# Exploring a minibinder against a DUF2442 protein

Our target was a bacterial DUF2442 domain-containing protein.

Target sequence: MTPSAPWRVTDVQPLPDYRLKVRFRDKTEGIVDLSRLVTGEGAGVFAALRDPALFAQVRVECGAVTWPGGLDLAPDAMHEVIRQRGEWVPD

Starting minibinder: SKKYLYSIATERNGEPDEEYELVMTEDEVEEFLKSLGKYSKNSALHIQKAEYIDKKTGDKIIMKVHALREVN

Predicted starting complex, target first:
């Protein structure tokens, strides 16, 4: 069957324009485009990522995309959208 | 109180470690993590975190927990 928790992130790479390349345990790969979330009026705590130096410090922590200061993204929701569409564009 | 299936993952000294699932209420998750060490929630409010020292080994542990789905 599928691996246990196939939606855990194994690799993340920051890309220009507030995008990420992500790879999951089940080898699913895709793009996360955070430009709308980060630059929009509803950014909230994600507004900190407008600083490109902070954005570039993204890593995987406990199977989740994580930045210094404790910002992270839930991997299961991300995986489902990327598996279906190849790209996740939250806003 | 509503119960959720939570996914749990740890890192030990910066390396992936354990993964498992538990069914708990939100209050039980918060209480559990606070009992382990330094507790925090991320900005998304979906992932909760504890940082602590494994008393048997001295290893630094980071634990992250998030809800997968509600359970009846």
């Amino acid at each position: 069957m599928t691996p246990s928790a196939p939606w855990r992130v194994t690799d993340v790479q920051p890309l220009p324009d507030y995008r990420l390349k992500v790879r999951f345990r089940d080898k699913t790969e895709g793009i996360v485009d955070l430009s709308r979330l980060v630059t929009g009026e509803g950014a909230g705590v994600f507004a900190a990522l407008r600083d490109p130096a902070l954005f570039a410090q993204v890593r995987v922590e406990c199977g989740a995309v994580t930045w210094p200061g404790g910002l992270d993204l839930a991997p299961d929701a991300m995986h489902e959208v990327i598996r279906q569409r190849g790209e996740w564009v939250p806003d | 109180s509503k119960k959720y299936l939570y996914s749990i993952a740890t890192e030990r000294n910066g390396e992936p470690d354990e993964e498992y699932e538990l069914v708990m209420t939100e209050d039980e998750v918060e209480e559990f993590l606070k009992s382990l060490g330094k507790y925090s929630k991320n900005s998304a409010l979906h992932i909760q975190k504890a940082e602590y020292i494994d008393k048997k080994t001295g290893d630094k542990i980071i634990m992250k927990v998030h809800a997968l789905r509600e359970v009846n």

Every structure and binding outcome described here was predicted by a computer model, and none was measured.

## 1. Ile47 to Pro

With the starting design as the reference, the first mutant changed binder Ile47 to Pro. This loop isoleucine had rested against the target's Asp72 and Ala74.

Predicted binding was reduced, and the reference stayed. Proline touched Asp72 but not Ala74, and although binder His46 gained a hydrogen bond to Asp72, binder His66 lost its bond to target Asp76. Proline restricts the backbone, which this version of the loop may have accommodated poorly.

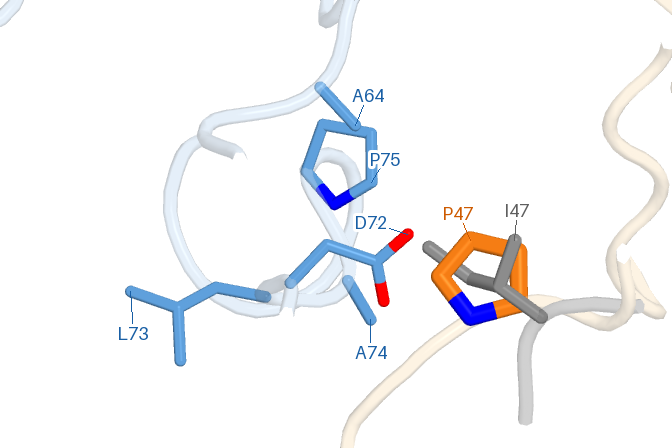
Ile47 to Pro, with the old side chain gray, the new one orange, and target residues including Asp72 and Ala74 blue. Here and below, any dashes link polar atoms that lie close in one sampled model; the description keeps to bonds found in a majority of the models.

## 2. Glu19 to Lys, Asn42 to Thr, Lys49 to Thr

Next came three swaps together. On the binder's strands, Glu19 had formed salt bridges with target Arg8 and Arg25, and Lys49 with target Glu61. Loop residue Asn42 had only grazed target Gly70.

This mutant ranked far lower and could not be placed reliably on the target. A lysine facing two arginines was a plausible cause, but so was the loss of Lys49's charge.

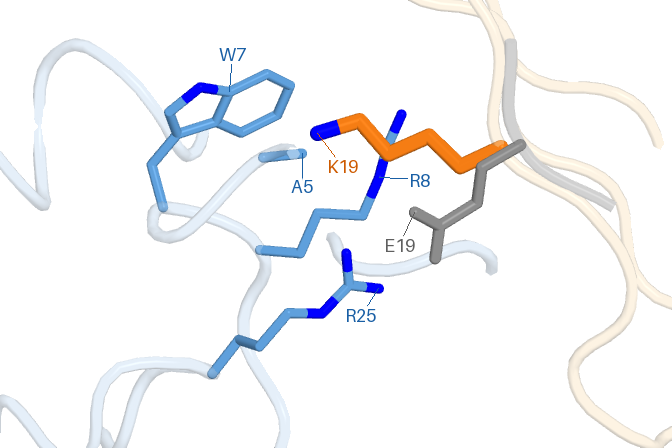
Glu19 to Lys, overlaid on the reference pose near target Arg8 and Arg25.

## 3. Ser7 to Ala

Now to the binder's first strand, where Ser7 had leaned on target Trp7 and hydrogen-bonded to target Arg8. Alanine removed just the hydroxyl.

Predicted binding improved, and this became the reference. Ala7 kept the Trp7 contact, while the hydrogen bonds from binder positions 7 and 8 to Arg8 disappeared, as did Glu19's salt bridge to it. Those losses hardly explained a gain; perhaps a small nonpolar group simply suited the tryptophan ring better.

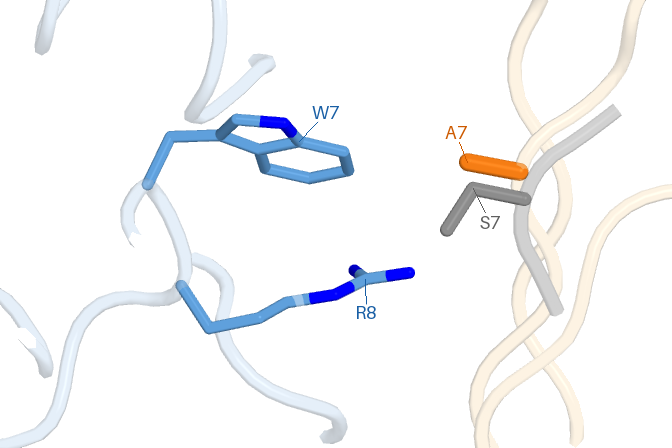
Ser7 to Ala beside target Trp7 and Arg8.

## 4. Glu18 to Val, His46 to Gly

Neither of these binder residues, Glu18 on the second strand or His46 in the loop, had made lasting contact with the target.

Predicted binding was essentially unchanged, so neither swap was kept. The new residues also stayed clear of the target, though binder Ile8 regained its backbone hydrogen bond to target Arg8. Both old side chains appeared dispensable.

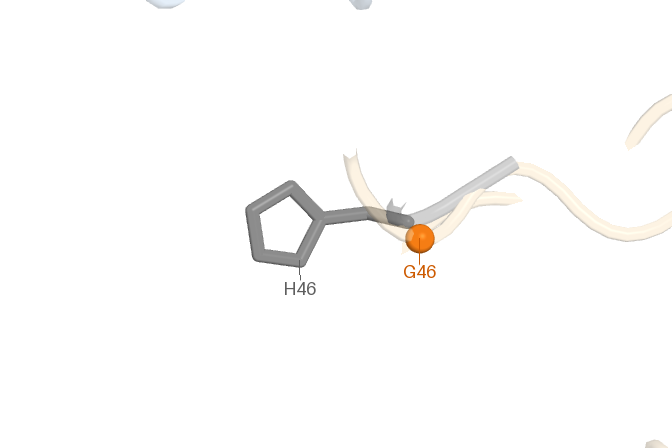
His46 to Gly, with no target residue near enough to draw.

## 5. Glu11 to Asp, Asn42 to Ala, Ile61 to Val

Consider binder Glu11, on the first strand. It had lain against target Glu61 and Cys62, bonded to the Cys62 backbone, and paired with target Arg59. Binder Asn42 had touched target Val45, while binder Ile61 had no regular partner.

The predicted effect was strongly negative, with no dependable bound arrangement. Aspartate keeps the charge but is one carbon shorter, so it may have failed to reach the target backbone. The other swaps could also have contributed.

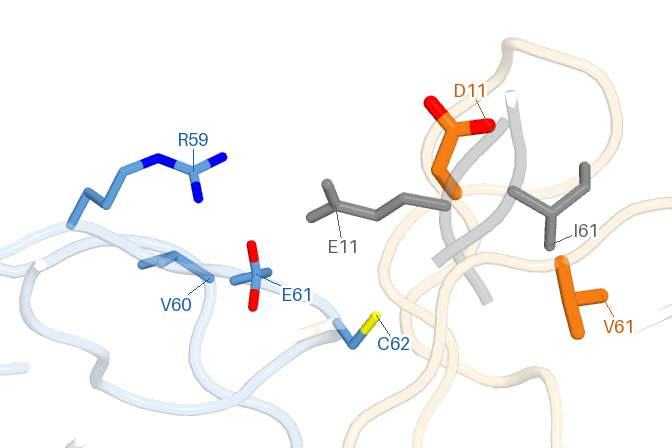
Glu11 to Asp and Ile61 to Val, overlaid on the reference pose near target Arg59, Glu61 and Cys62.

## 6. Ile62 to Val, Lys64 to Leu

Both residues sat on the binder's fifth strand, against target Glu61 and Cys62. Lys64 had also formed salt bridges with target Glu61 and Asp72 and a hydrogen bond with target Thr66.

The mutant was predicted to bind much worse. Val62 preserved its position's contacts, but Leu64 kept only Cys62. Removing the positive charge between two acids was the likelier problem, even though binder Lys49 picked up a bridge to Asp72.

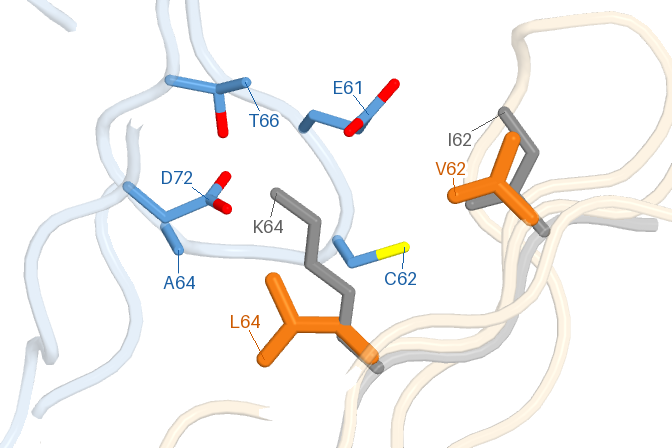
Lys64 to Leu and Ile62 to Val, facing target Glu61, Cys62, Thr66 and Asp72.

## 7. Asn42 to Ala, His46 to Gly, Ile47 to Pro

Here three familiar swaps met in the binder's loop. Asn42 had touched target Val45, His46 had lacked a stable partner, and Ile47 had covered target Asp72 and Ala74.

The combination ranked higher and became the reference. Ala42 met target Leu71, Gly46 skimmed the surface, and Pro47 held both Asp72 and Ala74. Binder Ser43 gained contact with target Phe46, and binder Leu45 made a backbone-to-backbone hydrogen bond with Ala74.

Remember that proline alone had ranked lower. Neighboring glycine may have supplied the flexibility it needed, though no single swap could be credited.

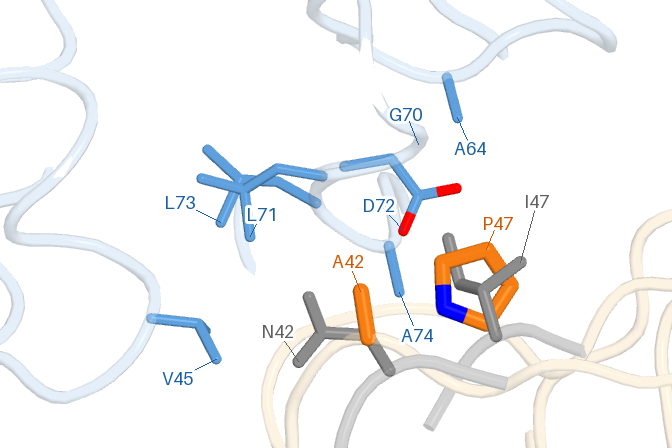
Ile47 to Pro and Asn42 to Ala, with target Val45, Leu71, Asp72 and Ala74.

## 8. Ala42 to Leu, Pro47 to Ser, Lys64 to Arg

In the new reference, binder Ala42 touched target Leu71, Pro47 lay on target Asp72 and Ala74, and Lys64 bridged target Glu61 and Asp72.

These swaps reduced predicted binding. Arg64 retained both salt bridges, but Leu42 moved to target Gly70 and Asp72, and Ser47 traded proline's packing for a hydrogen bond to Asp72. Binder Ser43 and Leu45 both left target Phe46, suggesting that the loop had lost its fit.

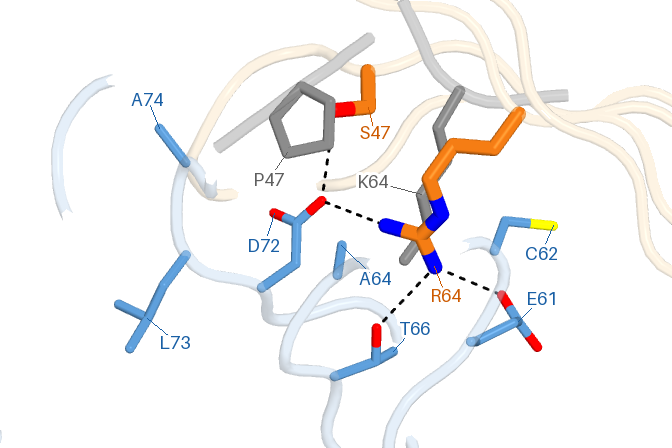
Lys64 to Arg and Pro47 to Ser near target Glu61, Thr66, Asp72 and Ala74.

## 9. Gly46 to Ser, Pro47 to Ala

What about the binder's glycine and proline as a pair? Gly46 had brushed target Asp72, Leu73 and Ala74, while Pro47 had sat against Asp72 and Ala74.

Replacing them had a negative predicted effect. Ser46 made no persistent contact, Ala47 scarcely reached Asp72, and binder Ala42 came off target Leu71. This fitted the idea that the pair shaped the surrounding loop.

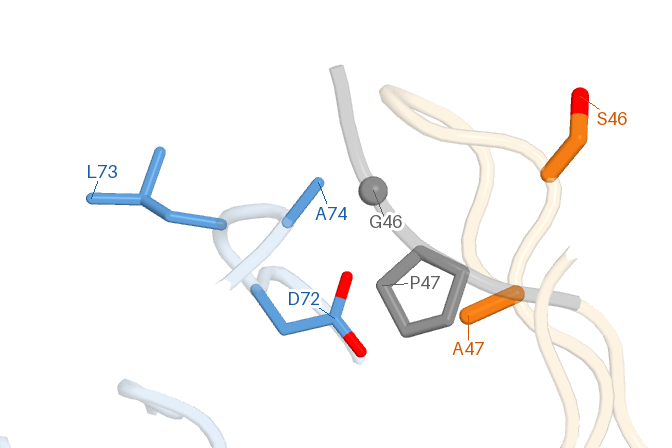
Pro47 to Ala and Gly46 to Ser beside target Asp72, Leu73 and Ala74.

## 10. Ser43 to His, Gly46 to Asn

This mutant enlarged two binder loop residues. Ser43 had rested on target Phe46, and Gly46 had lightly touched target Asp72 through Ala74.

It ranked far below the reference. His43 contacted target Val45 instead, and Asn46 hydrogen-bonded to the Asp72 backbone. Meanwhile, binder Ala42 lost target Leu71 and Pro47 lost Ala74. The added bulk probably displaced the loop, at a cost the new bond could not repay.

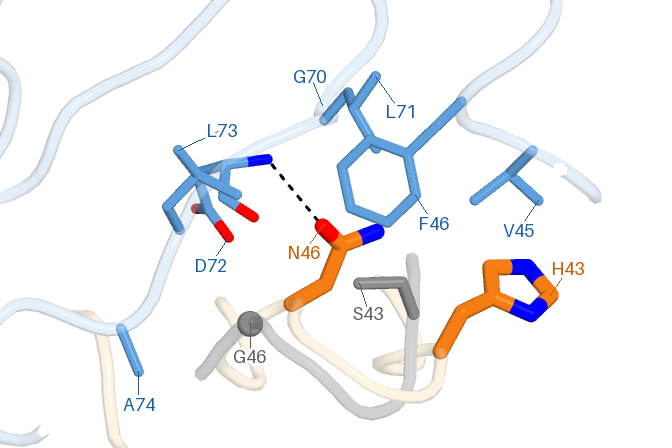
Gly46 to Asn and Ser43 to His, with target Val45, Phe46 and Asp72.

## 11. Glu11 to Arg, Ile62 to Arg

Back on the binder's strands, Glu11 and Ile62 had both touched target Glu61 and Cys62. Glu11 had bonded to the Cys62 backbone while sitting near Glu61's like charge.

Predicted binding was sharply reduced, and no trustworthy pose emerged. You might have expected arginines to suit a nearby acid. Possibly they crowded the site or sacrificed the backbone bond, but there were no reliable contacts to tell us.

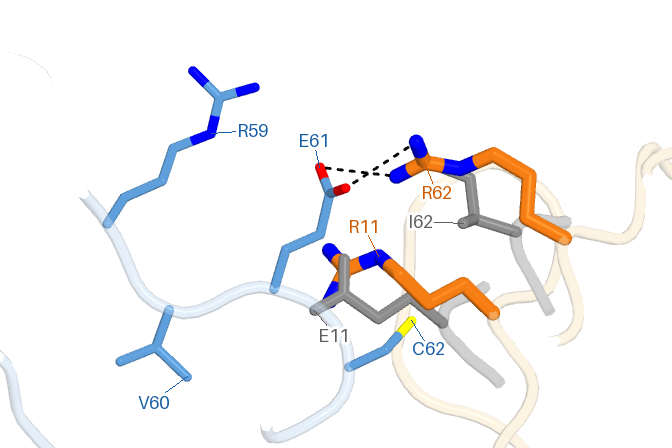
Glu11 to Arg and Ile62 to Arg near target Arg59, Glu61 and Cys62.

## 12. Ala9 to Met, Leu45 to Phe

Binder Ala9, on the first strand, had touched target Cys62. In the loop, Leu45 had nestled against target Phe46 and Leu73, with its backbone bonded to target Ala74.

With these larger side chains, the design was predicted to bind worse. Met9 additionally reached target Trp7 and Arg8. Phe45 touched target Leu37 and Phe46 and kept the backbone bond, but lost Leu73. Binder Ile8, His66 and Leu68 also lost contacts, so the extra volume may have shifted the binder.

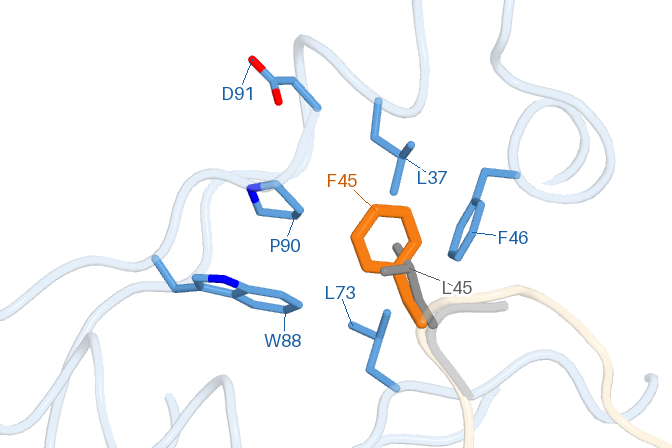
Leu45 to Phe among target Leu37, Phe46, Leu73 and Pro90.

## 13. Glu11 to Arg, Glu19 to Lys

Two binder charges were reversed here. Glu11 had bonded to the backbone of target Cys62, close to target Glu61, and Glu19 had paired with target Arg25.

The mutant ranked much lower, and its position on the target was uncertain. Each swap had already appeared in a steep drop, but never alone. Losing the backbone bond, repelling Arg25, or both could have been responsible.

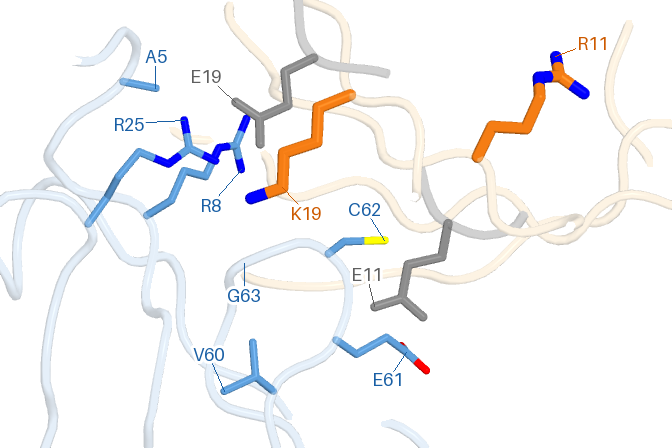
Glu19 to Lys and Glu11 to Arg, overlaid on the reference pose near target Arg8, Arg25, Glu61 and Cys62.

## 14. Glu11 to Phe, Lys49 to Arg, Leu68 to Met

These swaps spanned three binder strands. Glu11 had held the target's Cys62 backbone, Lys49 had paired with target Glu61, and Leu68 had lain against target Trp7 and Asp76.

The predicted effect was heavily negative, leaving no credible complex to inspect. Phenylalanine's side chain cannot make glutamate's hydrogen bond, which made it the natural suspect, although the two milder swaps could not be cleared.

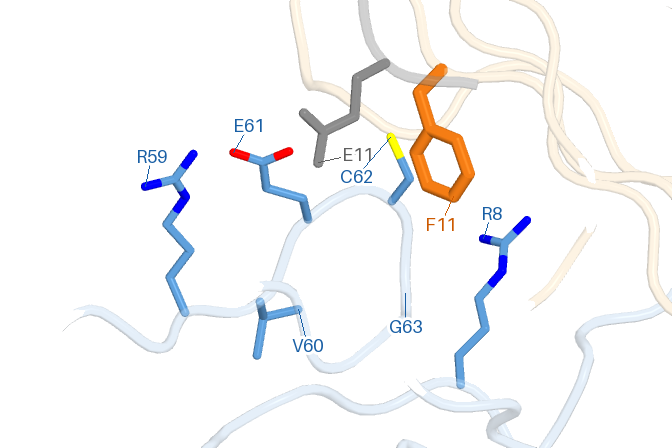
Glu11 to Phe beside target Arg59, Glu61 and Cys62.

## 15. Glu11 to His, Leu45 to Val

Binder Glu11, with its bond to target Cys62, now became histidine. Binder Leu45, which had reached target Phe46 and Leu73, became the shorter valine.

Predicted binding was greatly reduced, again without a reliable placement. Histidine may have missed glutamate's bonding geometry, and valine may have fallen short of the hydrophobic patch.

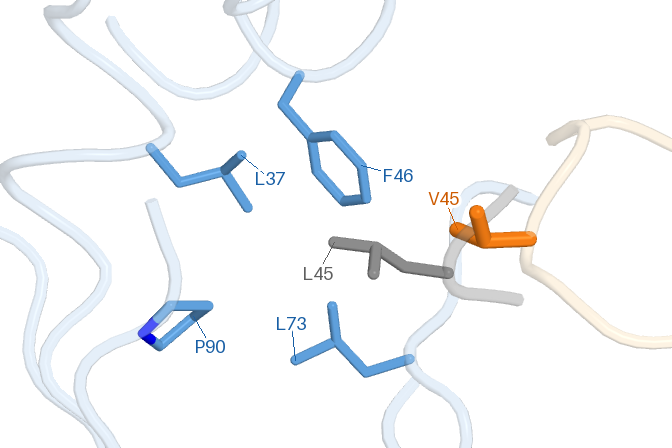
Leu45 to Val, with target Leu37, Phe46, Leu73 and Pro90.

## 16. Lys41 to Arg, Gln48 to His

Binder Lys41 lay in the loop and Gln48 on the fourth strand. Neither had consistently touched the target.

This mutant was predicted to bind better and became the reference. Arg41 and His48 made no lasting target contacts either, so the interface did not explain the gain. An effect on the binder's own shape was one possibility.

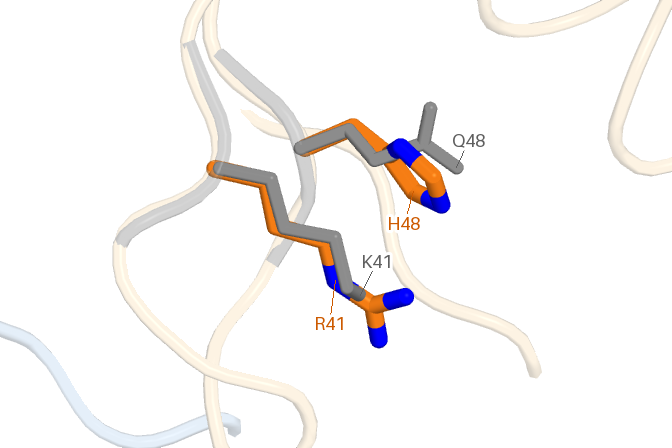
Lys41 to Arg and Gln48 to His, with no target residue close enough to show.

## The resulting design and its lessons

That last mutant was the best overall and ranked far higher than the start. It carried Ser7 to Ala, Lys41 to Arg, Asn42 to Ala, His46 to Gly, Ile47 to Pro and Gln48 to His, and its interface was predicted with confidence.

Final sequence: SKKYLYAIATERNGEPDEEYELVMTEDEVEEFLKSLGKYSRASALGPHKAEYIDKKTGDKIIMKVHALREVN

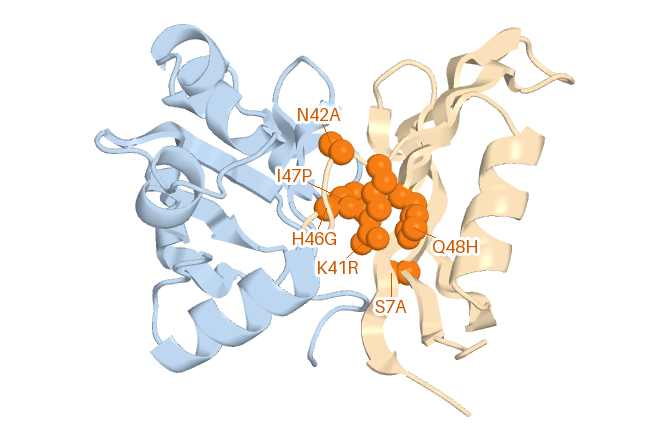
The whole final complex, with the target pale blue, the binder pale orange, and side chains that differ from the start as orange spheres.

So what did this target want? On the binder's strands, the predictions favored small Ala7 against target Trp7 and Ala9 against target Cys62, with Ile62 also covering Cys62, and His66 and Leu68 meeting target Trp7 and Asp76. They favored well-placed charges too: Lys64 between target Glu61 and Asp72, Lys49 by Glu61, Glu19 by target Arg25, and Glu11 reaching the Cys62 backbone. Every mutant that replaced Glu11 ranked far lower, though each carried other swaps.

In the binder's loop, the predictions favored small residues at 42 and 43, leucine at 45 against target Leu37, Phe46 and Leu73, and Gly46 together with Pro47. They argued against adding that proline alone, crowding the small positions, reversing the interface acids, or making position 64 nonpolar.